Engineer: An arginine sits in a loop of the target, offering both its charge and its backbone to a binder. The target is a type II toxin-antitoxin system VapC family toxin from Hymenobacter sp.

Its sequence is: MSGRFLLDTNIIIAFLGREPAVLAHLTQAEYFAISCITAGELRYGAHNSGRVEANPHRIDELLRDAIVLGYDEQTSDLYARCKINLKRKGRPINENDLWIAATAMQHGLTLVSRDNDFAATDNLSLVRW

The starting minibinder is: MEEISLREILAEASLEELREYLKYVIDSDDDVPDQDFFVIIRVFLRFLRNESAEDAYEKRKRQ

Predicted structure:
Amino acid sequence: MSGRFLLDTNIIIAFLGREPAVLAHLTQAEYFAISCITAGELRYGAHNSGRVEANPHRIDELLRDAIVLGYDEQTSDLYARCKINLKRKGRPINENDLWIAATAMQHGLTLVSRDNDFAATDNLSLVRW
Amino acid sequence: MEEISLREILAEASLEELREYLKYVIDSDDDVPDQDFFVIIRVFLRFLRNESAEDAYEKRKRQ
């Protein structure tokens, strides 16, 4: 299946750093998006780090060309369902990760993340690059 | 190469041509300056973004 992916912060950082495995996956994908949470994390990280190659100006330019997915009423419904399901399992995840997972489910996207916390989330398509 | 010039050259590329160029960048890591790499990534993301919007429009027309 051609990949339709939602990318988390660490994956964006990895391909800006030319990580070969991440770049190889990029060549095969049909669609990339990030959530507005990830966009916020990238902007905060750029202001906080002082890294020249990922400074705030470069992140701003990148985000203008990317698909950045916001939230709506459907996102909030998926967030709540995800949160209660994980609570009932005794496997809560942080709020930002809940919204990211909800965004992926809303748009039928495979979340690309190196964070093991997502593994307990039902109905989430998840891969690690 | 100037950012605008490289962007204009890549703007005529098909998705498959952009993918082949990305494979070349991967194989030739040290030969592609960071500024050019950044332009290539942005053009690729913009292409996929525009293709996604066109697909949605065409689906609505067919209904």

How do they meet?

Analyst: Every structure and binding effect here is a computed estimate, plausible but unmeasured. That arginine, target R18, hydrogen-bonds to a binder loop. The binder's third helix covers hydrophobic target residues, including F15, L16, F32 and L62, and pairs charges with R58, E61 and D65. Its second helix lies against target L23 and T27.

Engineer: Take F to L at position 37 of the binder, where the ring rests against target L16, R18 and L23.

Analyst: The calculation disfavors it, and no reliable placement emerges. Leucine probably fills this space less well than a broad aromatic ring.

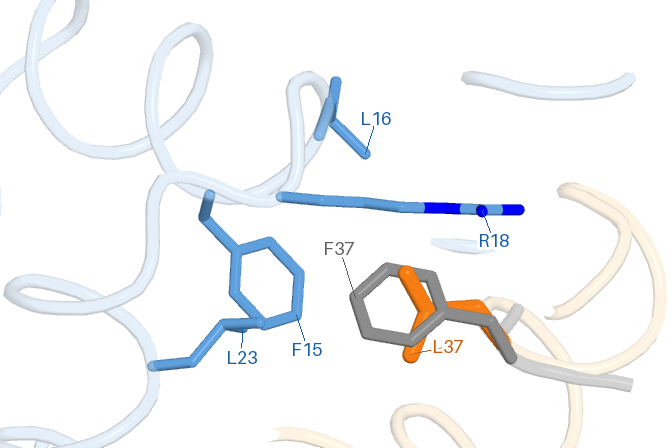
F to L at position 37 near target F15, L16, R18 and L23, with the old side chain gray, the new orange and target residues blue. In every panel, a dashed line is a polar contact in that particular model; the description keeps to bonds found in a majority of the models.

Engineer: What about R to K at position 19 with L to N at 48? The arginine bonds to the backbone of target T27 and A29; the leucine touches target F32.

Analyst: A predicted gain, making this the running best. The lysine keeps the T27 bond, while the asparagine stays against F32 and hydrogen-bonds to its backbone. Satisfying a strand's backbone may help, though neither replacement is isolated.

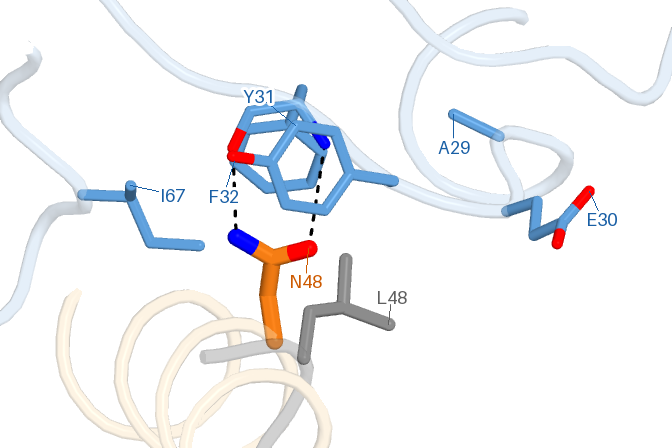
L to N at position 48, near target Y31, F32 and I67.

Engineer: Next come D to R at position 30, F to M at 44 and L to A at 45. The aspartate grazes target R18, the phenylalanine meets target L26 and F32, and the leucine meets F32, L62 and D65.

Analyst: This variant is expected to be a much weaker binder, with no dependable pose. Reduced hydrophobic cover or a positive charge near R18 could be responsible.

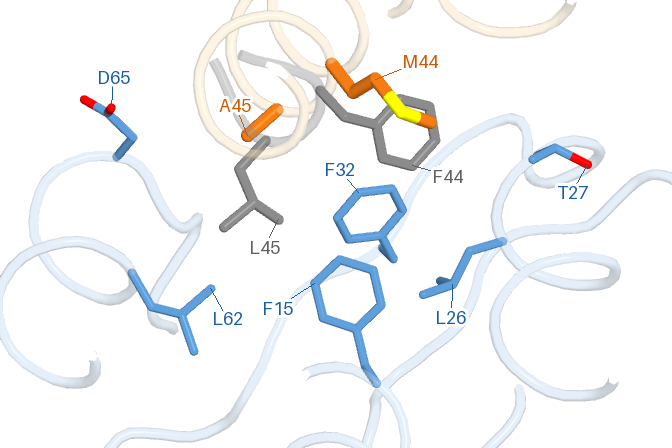
F to M at position 44 and L to A at 45, near target L26, F32 and L62.

Engineer: Consider I to Q at position 26, V to I at 32, D to Y at 34 and R to A at 42. In order, the originals touch target P20 and L23, bond to R18, pair with R58, and pair with E61 and D65.

Analyst: The predicted loss is large, and the placement uncertain. Removing the charges that complement R58, E61 and D65 is one plausible cause.

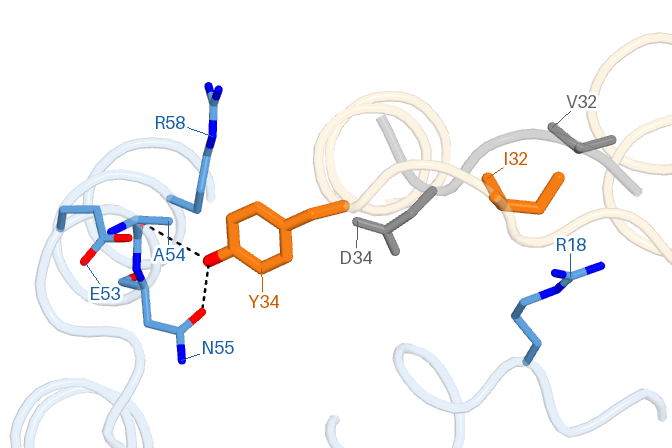
D to Y at position 34 and V to I at 32, near target R18 and R58.

Engineer: And L to Y at position 22, F to Y at 38 and N to E at 48? These contact target T27, target R58 and L62, and target F32, respectively.

Analyst: Strongly disfavored by the calculation, which finds no convincing pose. The tyrosines may crowd their sites, and glutamate cannot donate a hydrogen bond as asparagine can.

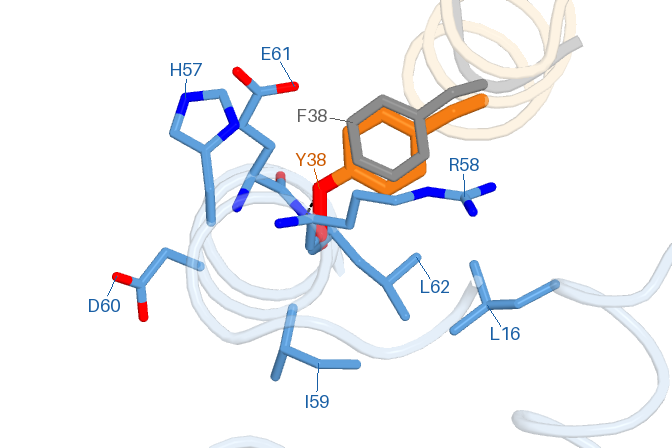
F to Y at position 38, near target L16, R58 and L62.

Engineer: Now K to R at position 19, R to K at 42, R to Q at 46 and R to L at 49. The lysine bonds to target T27; the arginines engage target E61, D65, I67 and the R64 backbone.

Analyst: A large predicted loss, without a trustworthy pose. Losing positive charges beside the acidic D65 may be the cost.

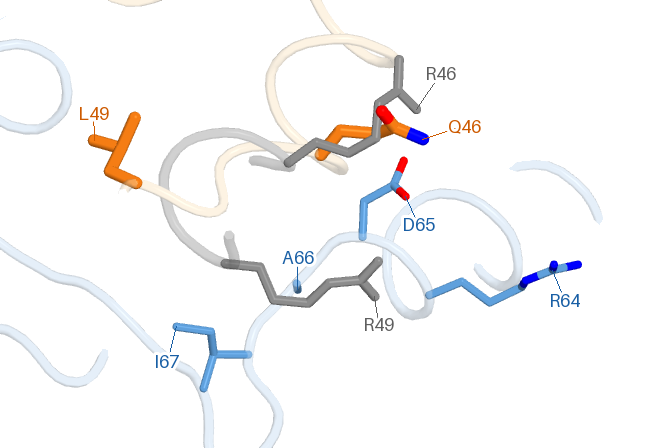
R to L at position 49 and R to Q at 46, laid onto the earlier pose near target R64, D65 and I67.

Engineer: How about I to V at position 26, D to S at 34, L to V at 45 and R to H at 46? The isoleucine and leucine meet hydrophobic target residues, including L23 and F32; the others pair with target R58 and D65.

Analyst: Binding is expected to be far weaker, and the pose is unresolved. Shorter side chains and forfeited salt bridges could both contribute.

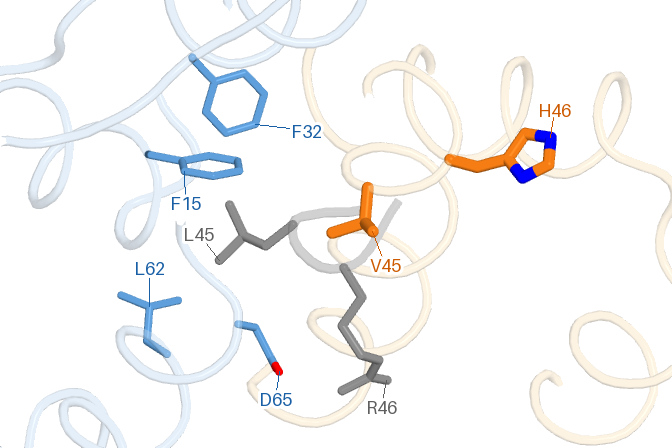
L to V at position 45 and R to H at 46, laid onto the earlier pose near target F32, L62 and D65.

Engineer: Take L to V at position 22, R to K at 42, F to L at 44 and K to F at 61. The first three touch target T27, E61 and D65, and L26 and F32; the last has no steady contact.

Analyst: The prediction is essentially unchanged, so the running best stays. Binder V22 still touches T27, K42 keeps the E61 bridge, and L44 meets target F15. Binder R49 picks up a bridge to D65, perhaps compensating for the one position 42 loses.

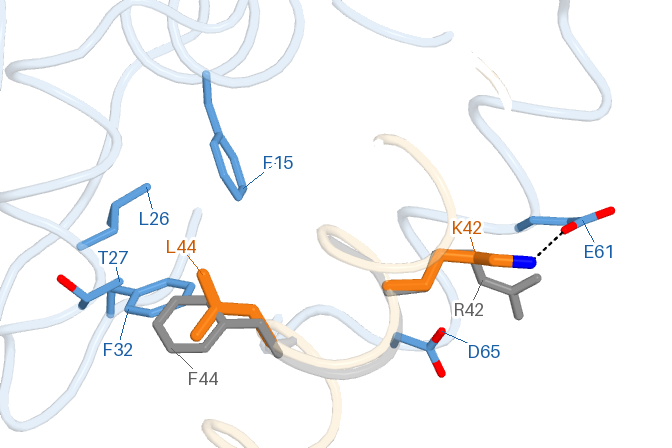
F to L at position 44 and R to K at 42, near target F15, F32, E61 and D65.

Engineer: What of F to Y at position 37, the ring against target L16, R18 and L23?

Analyst: The calculation favors it, and it becomes the running best. Tyrosine keeps those contacts and hydrogen-bonds to the backbone of target F15. Given the leucine result, this site seems to suit a ring, with a backbone partner available for the hydroxyl.

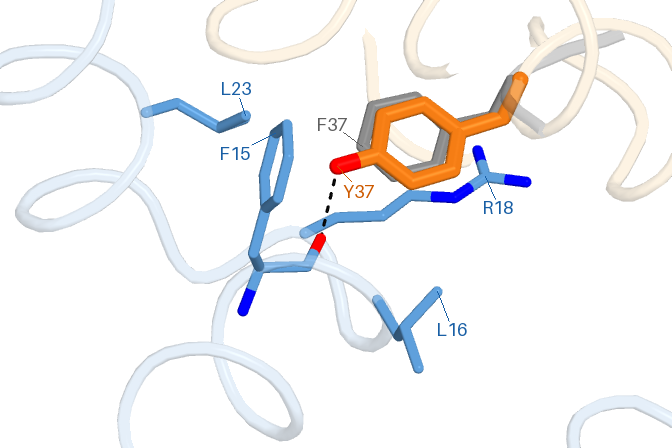
F to Y at position 37, near target F15, L16, R18 and L23.

Engineer: Next are L to F at position 15, V to I at 25, F to K at 47 and R to K at 49. The valine brushes target R18 and L23, and the arginine engages target R64, D65 and I67. The others lack steady contacts.

Analyst: A predicted gain, carried forward. Only K49 among the new residues contacts the target steadily, bonding to the R64 and A66 backbone but dropping the D65 bridge. That backbone bonding may help, though binder D29 loses its hold on R18 and the credit cannot be divided.

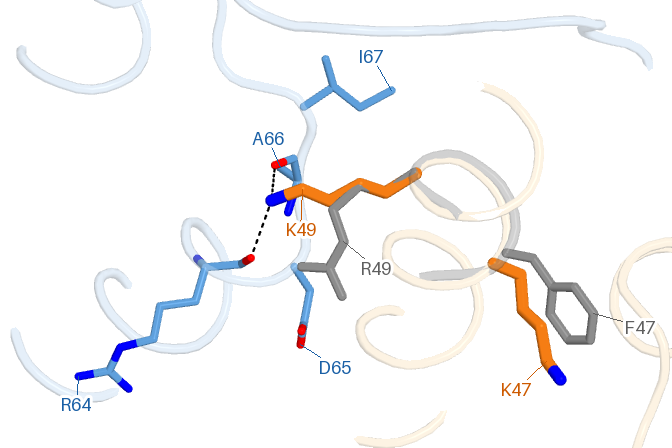
R to K at position 49 and F to K at 47, near target R64, A66 and I67.

Engineer: Then K to H at position 23, I to Q at 26 and V to W at 32? The lysine touches target T27, the isoleucine touches P20, L23 and A24, and the valine's backbone bonds to R18.

Analyst: Expected to be a much weaker binder. The new residues hydrogen-bond to T27, P20 and R18, respectively, yet the third helix loses contacts with target L62, R64 and A66. Polar glutamine may suit its hydrophobic surroundings poorly.

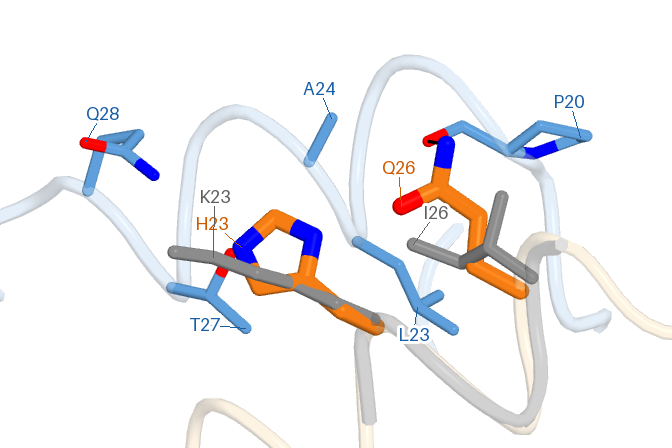
I to Q at position 26 and K to H at 23, near target P20, L23 and T27.

Engineer: Consider K to M at position 23, Q to Y at 35 and F to L at 44. The originals touch target T27, bond to R58, and cover F15, L26 and F32.

Analyst: A predicted loss. Methionine touches target A24 and T27, tyrosine only skims R58, and leucine gives up L26. The missing R58 bond and reduced contact with target L62 may matter.

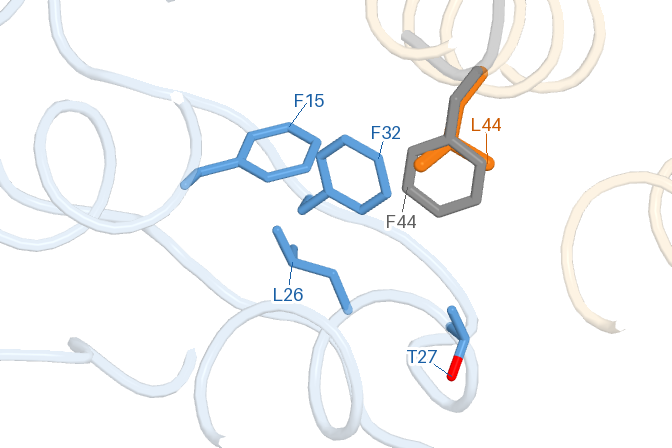
F to L at position 44, near target F15, L26 and F32.

Engineer: And K to R at position 23, R to S at 46 and N to T at 48? The lysine touches target T27, the arginine engages R64 and D65, and the asparagine bonds to F32.

Analyst: The calculation strongly disfavors this. Binder R23 bonds to the T27 backbone, but serine and threonine scarcely reach the target. Losing their predecessors' salt bridge and backbone bonds probably dominates.

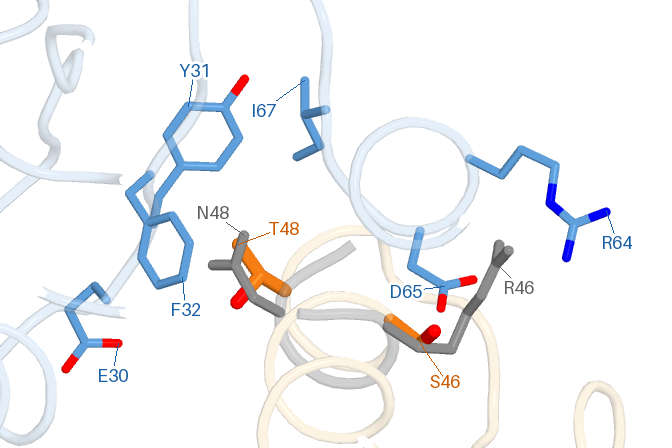
N to T at position 48 and R to S at 46, near target F32, R64 and D65.

Engineer: What about L to A at position 45 alone? It sits among target F15, F32, L62, D65 and A66.

Analyst: A large predicted loss, with no credible pose. In this design, alanine presumably leaves a hydrophobic hollow unfilled.

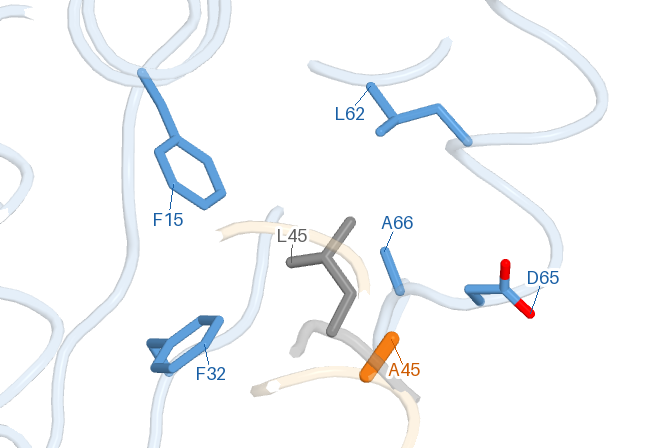
L to A at position 45, laid onto the earlier pose near target F15, F32 and L62.

Engineer: Take I to Y at position 41 and K to E at 49. The isoleucine touches target F15, L16 and L62; the lysine bonds to the backbone of target R64 and A66.

Analyst: Much weaker binding is expected, and the placement is doubtful. Tyrosine may be too bulky, and glutamate would face backbone oxygens and the acidic D65.

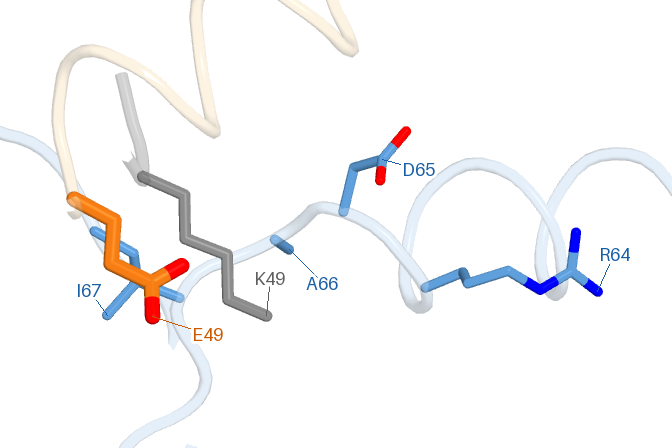
K to E at position 49, near target R64, D65 and A66.

Engineer: Now K to R at position 23, F to L at 44 and D to K at 55. The lysine touches target T27, the ring covers target F15, L26 and F32, and the aspartate has no steady partner.

Analyst: Favored by the calculation, this becomes the running best. Binder R23 bonds to the T27 backbone, L44 retains F32, and K55 forms a salt bridge with target E30. The first two replacements also occur in disfavored variants, making the bridge an attractive but unproven explanation.

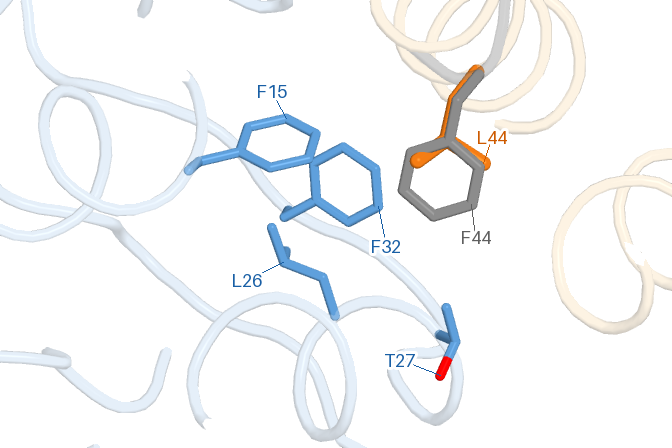
F to L at position 44, near target F15, L26 and F32.

Engineer: How about I to K at position 4, A to G at 11 and A to M at 13? None steadily touches the target.

Analyst: A predicted gain, and all three carry forward. The new residues lack steady contacts too, so the interface does not explain it.

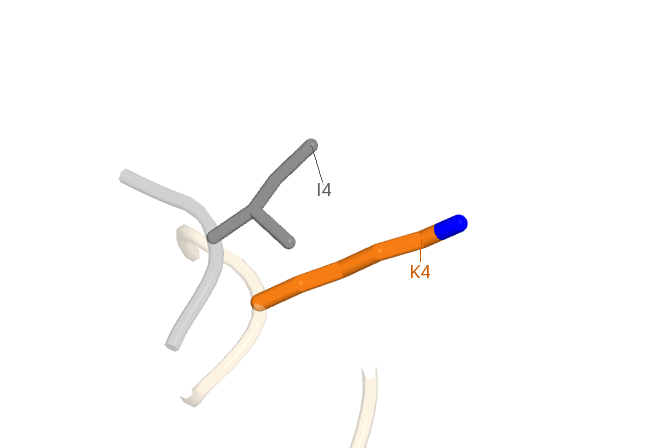
I to K at position 4, with no target residue close enough to draw.

Engineer: And P to S at position 33 with L to A at 45? The proline's backbone bonds to target R18; the leucine touches target F32, L62, D65 and A66.

Analyst: The predicted result is about level, so the running best stands. Serine keeps the backbone bond, while alanine touches only D65. Binder F38 and R42 gain contacts with target L16 and L62, respectively, possibly compensating. The need for leucine apparently depends on the surrounding sequence.

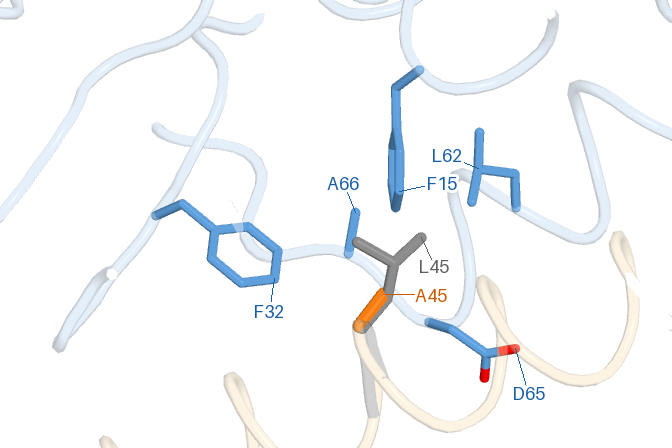
L to A at position 45, near target F32, L62 and D65.

Engineer: Which design comes out best overall?

Analyst: The variant that adds K4, G11 and M13 to the binder. Its modelled interface is confident, and it is expected to bind far more strongly than the start.

Its sequence is: MEEKSLREILGEMSFEELKEYLRYIIDSDDDVPDQDYFVIIRVLLRKNKNESAEKAYEKRKRQ

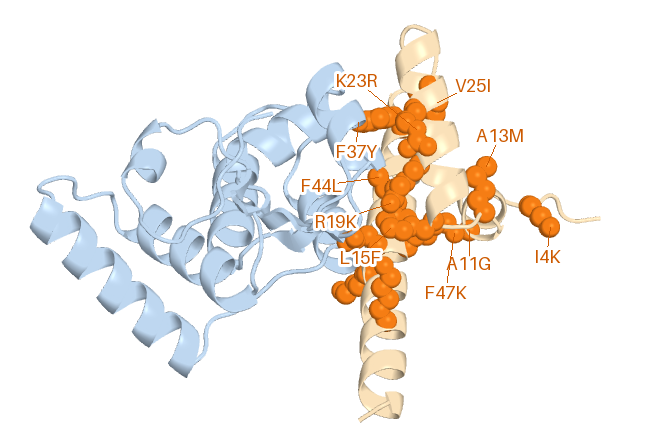
The final complex, with the target pale blue, the binder pale orange and side chains differing from the start as orange spheres.

Engineer: So what does this target want?

Analyst: The predictions favor an aromatic ring at binder position 37, preferably tyrosine, with hydrophobic residues at 26, 38, 41, 44 and usually 45. They favor hydrogen-bond donors at 48 and 49 for the target's backbone, positive charges at 42, 46 and 55 facing target E61, D65 and E30, and aspartate at 34 facing target R58. Binder positions 32 and 33 hold target R18 through their backbone.

They argue against leucine at 37 and, more tentatively because the replacements come in groups, against glutamate at 48 or 49, glutamine at 26, tyrosine at 38 or 41, and removing the positive charges around target D65.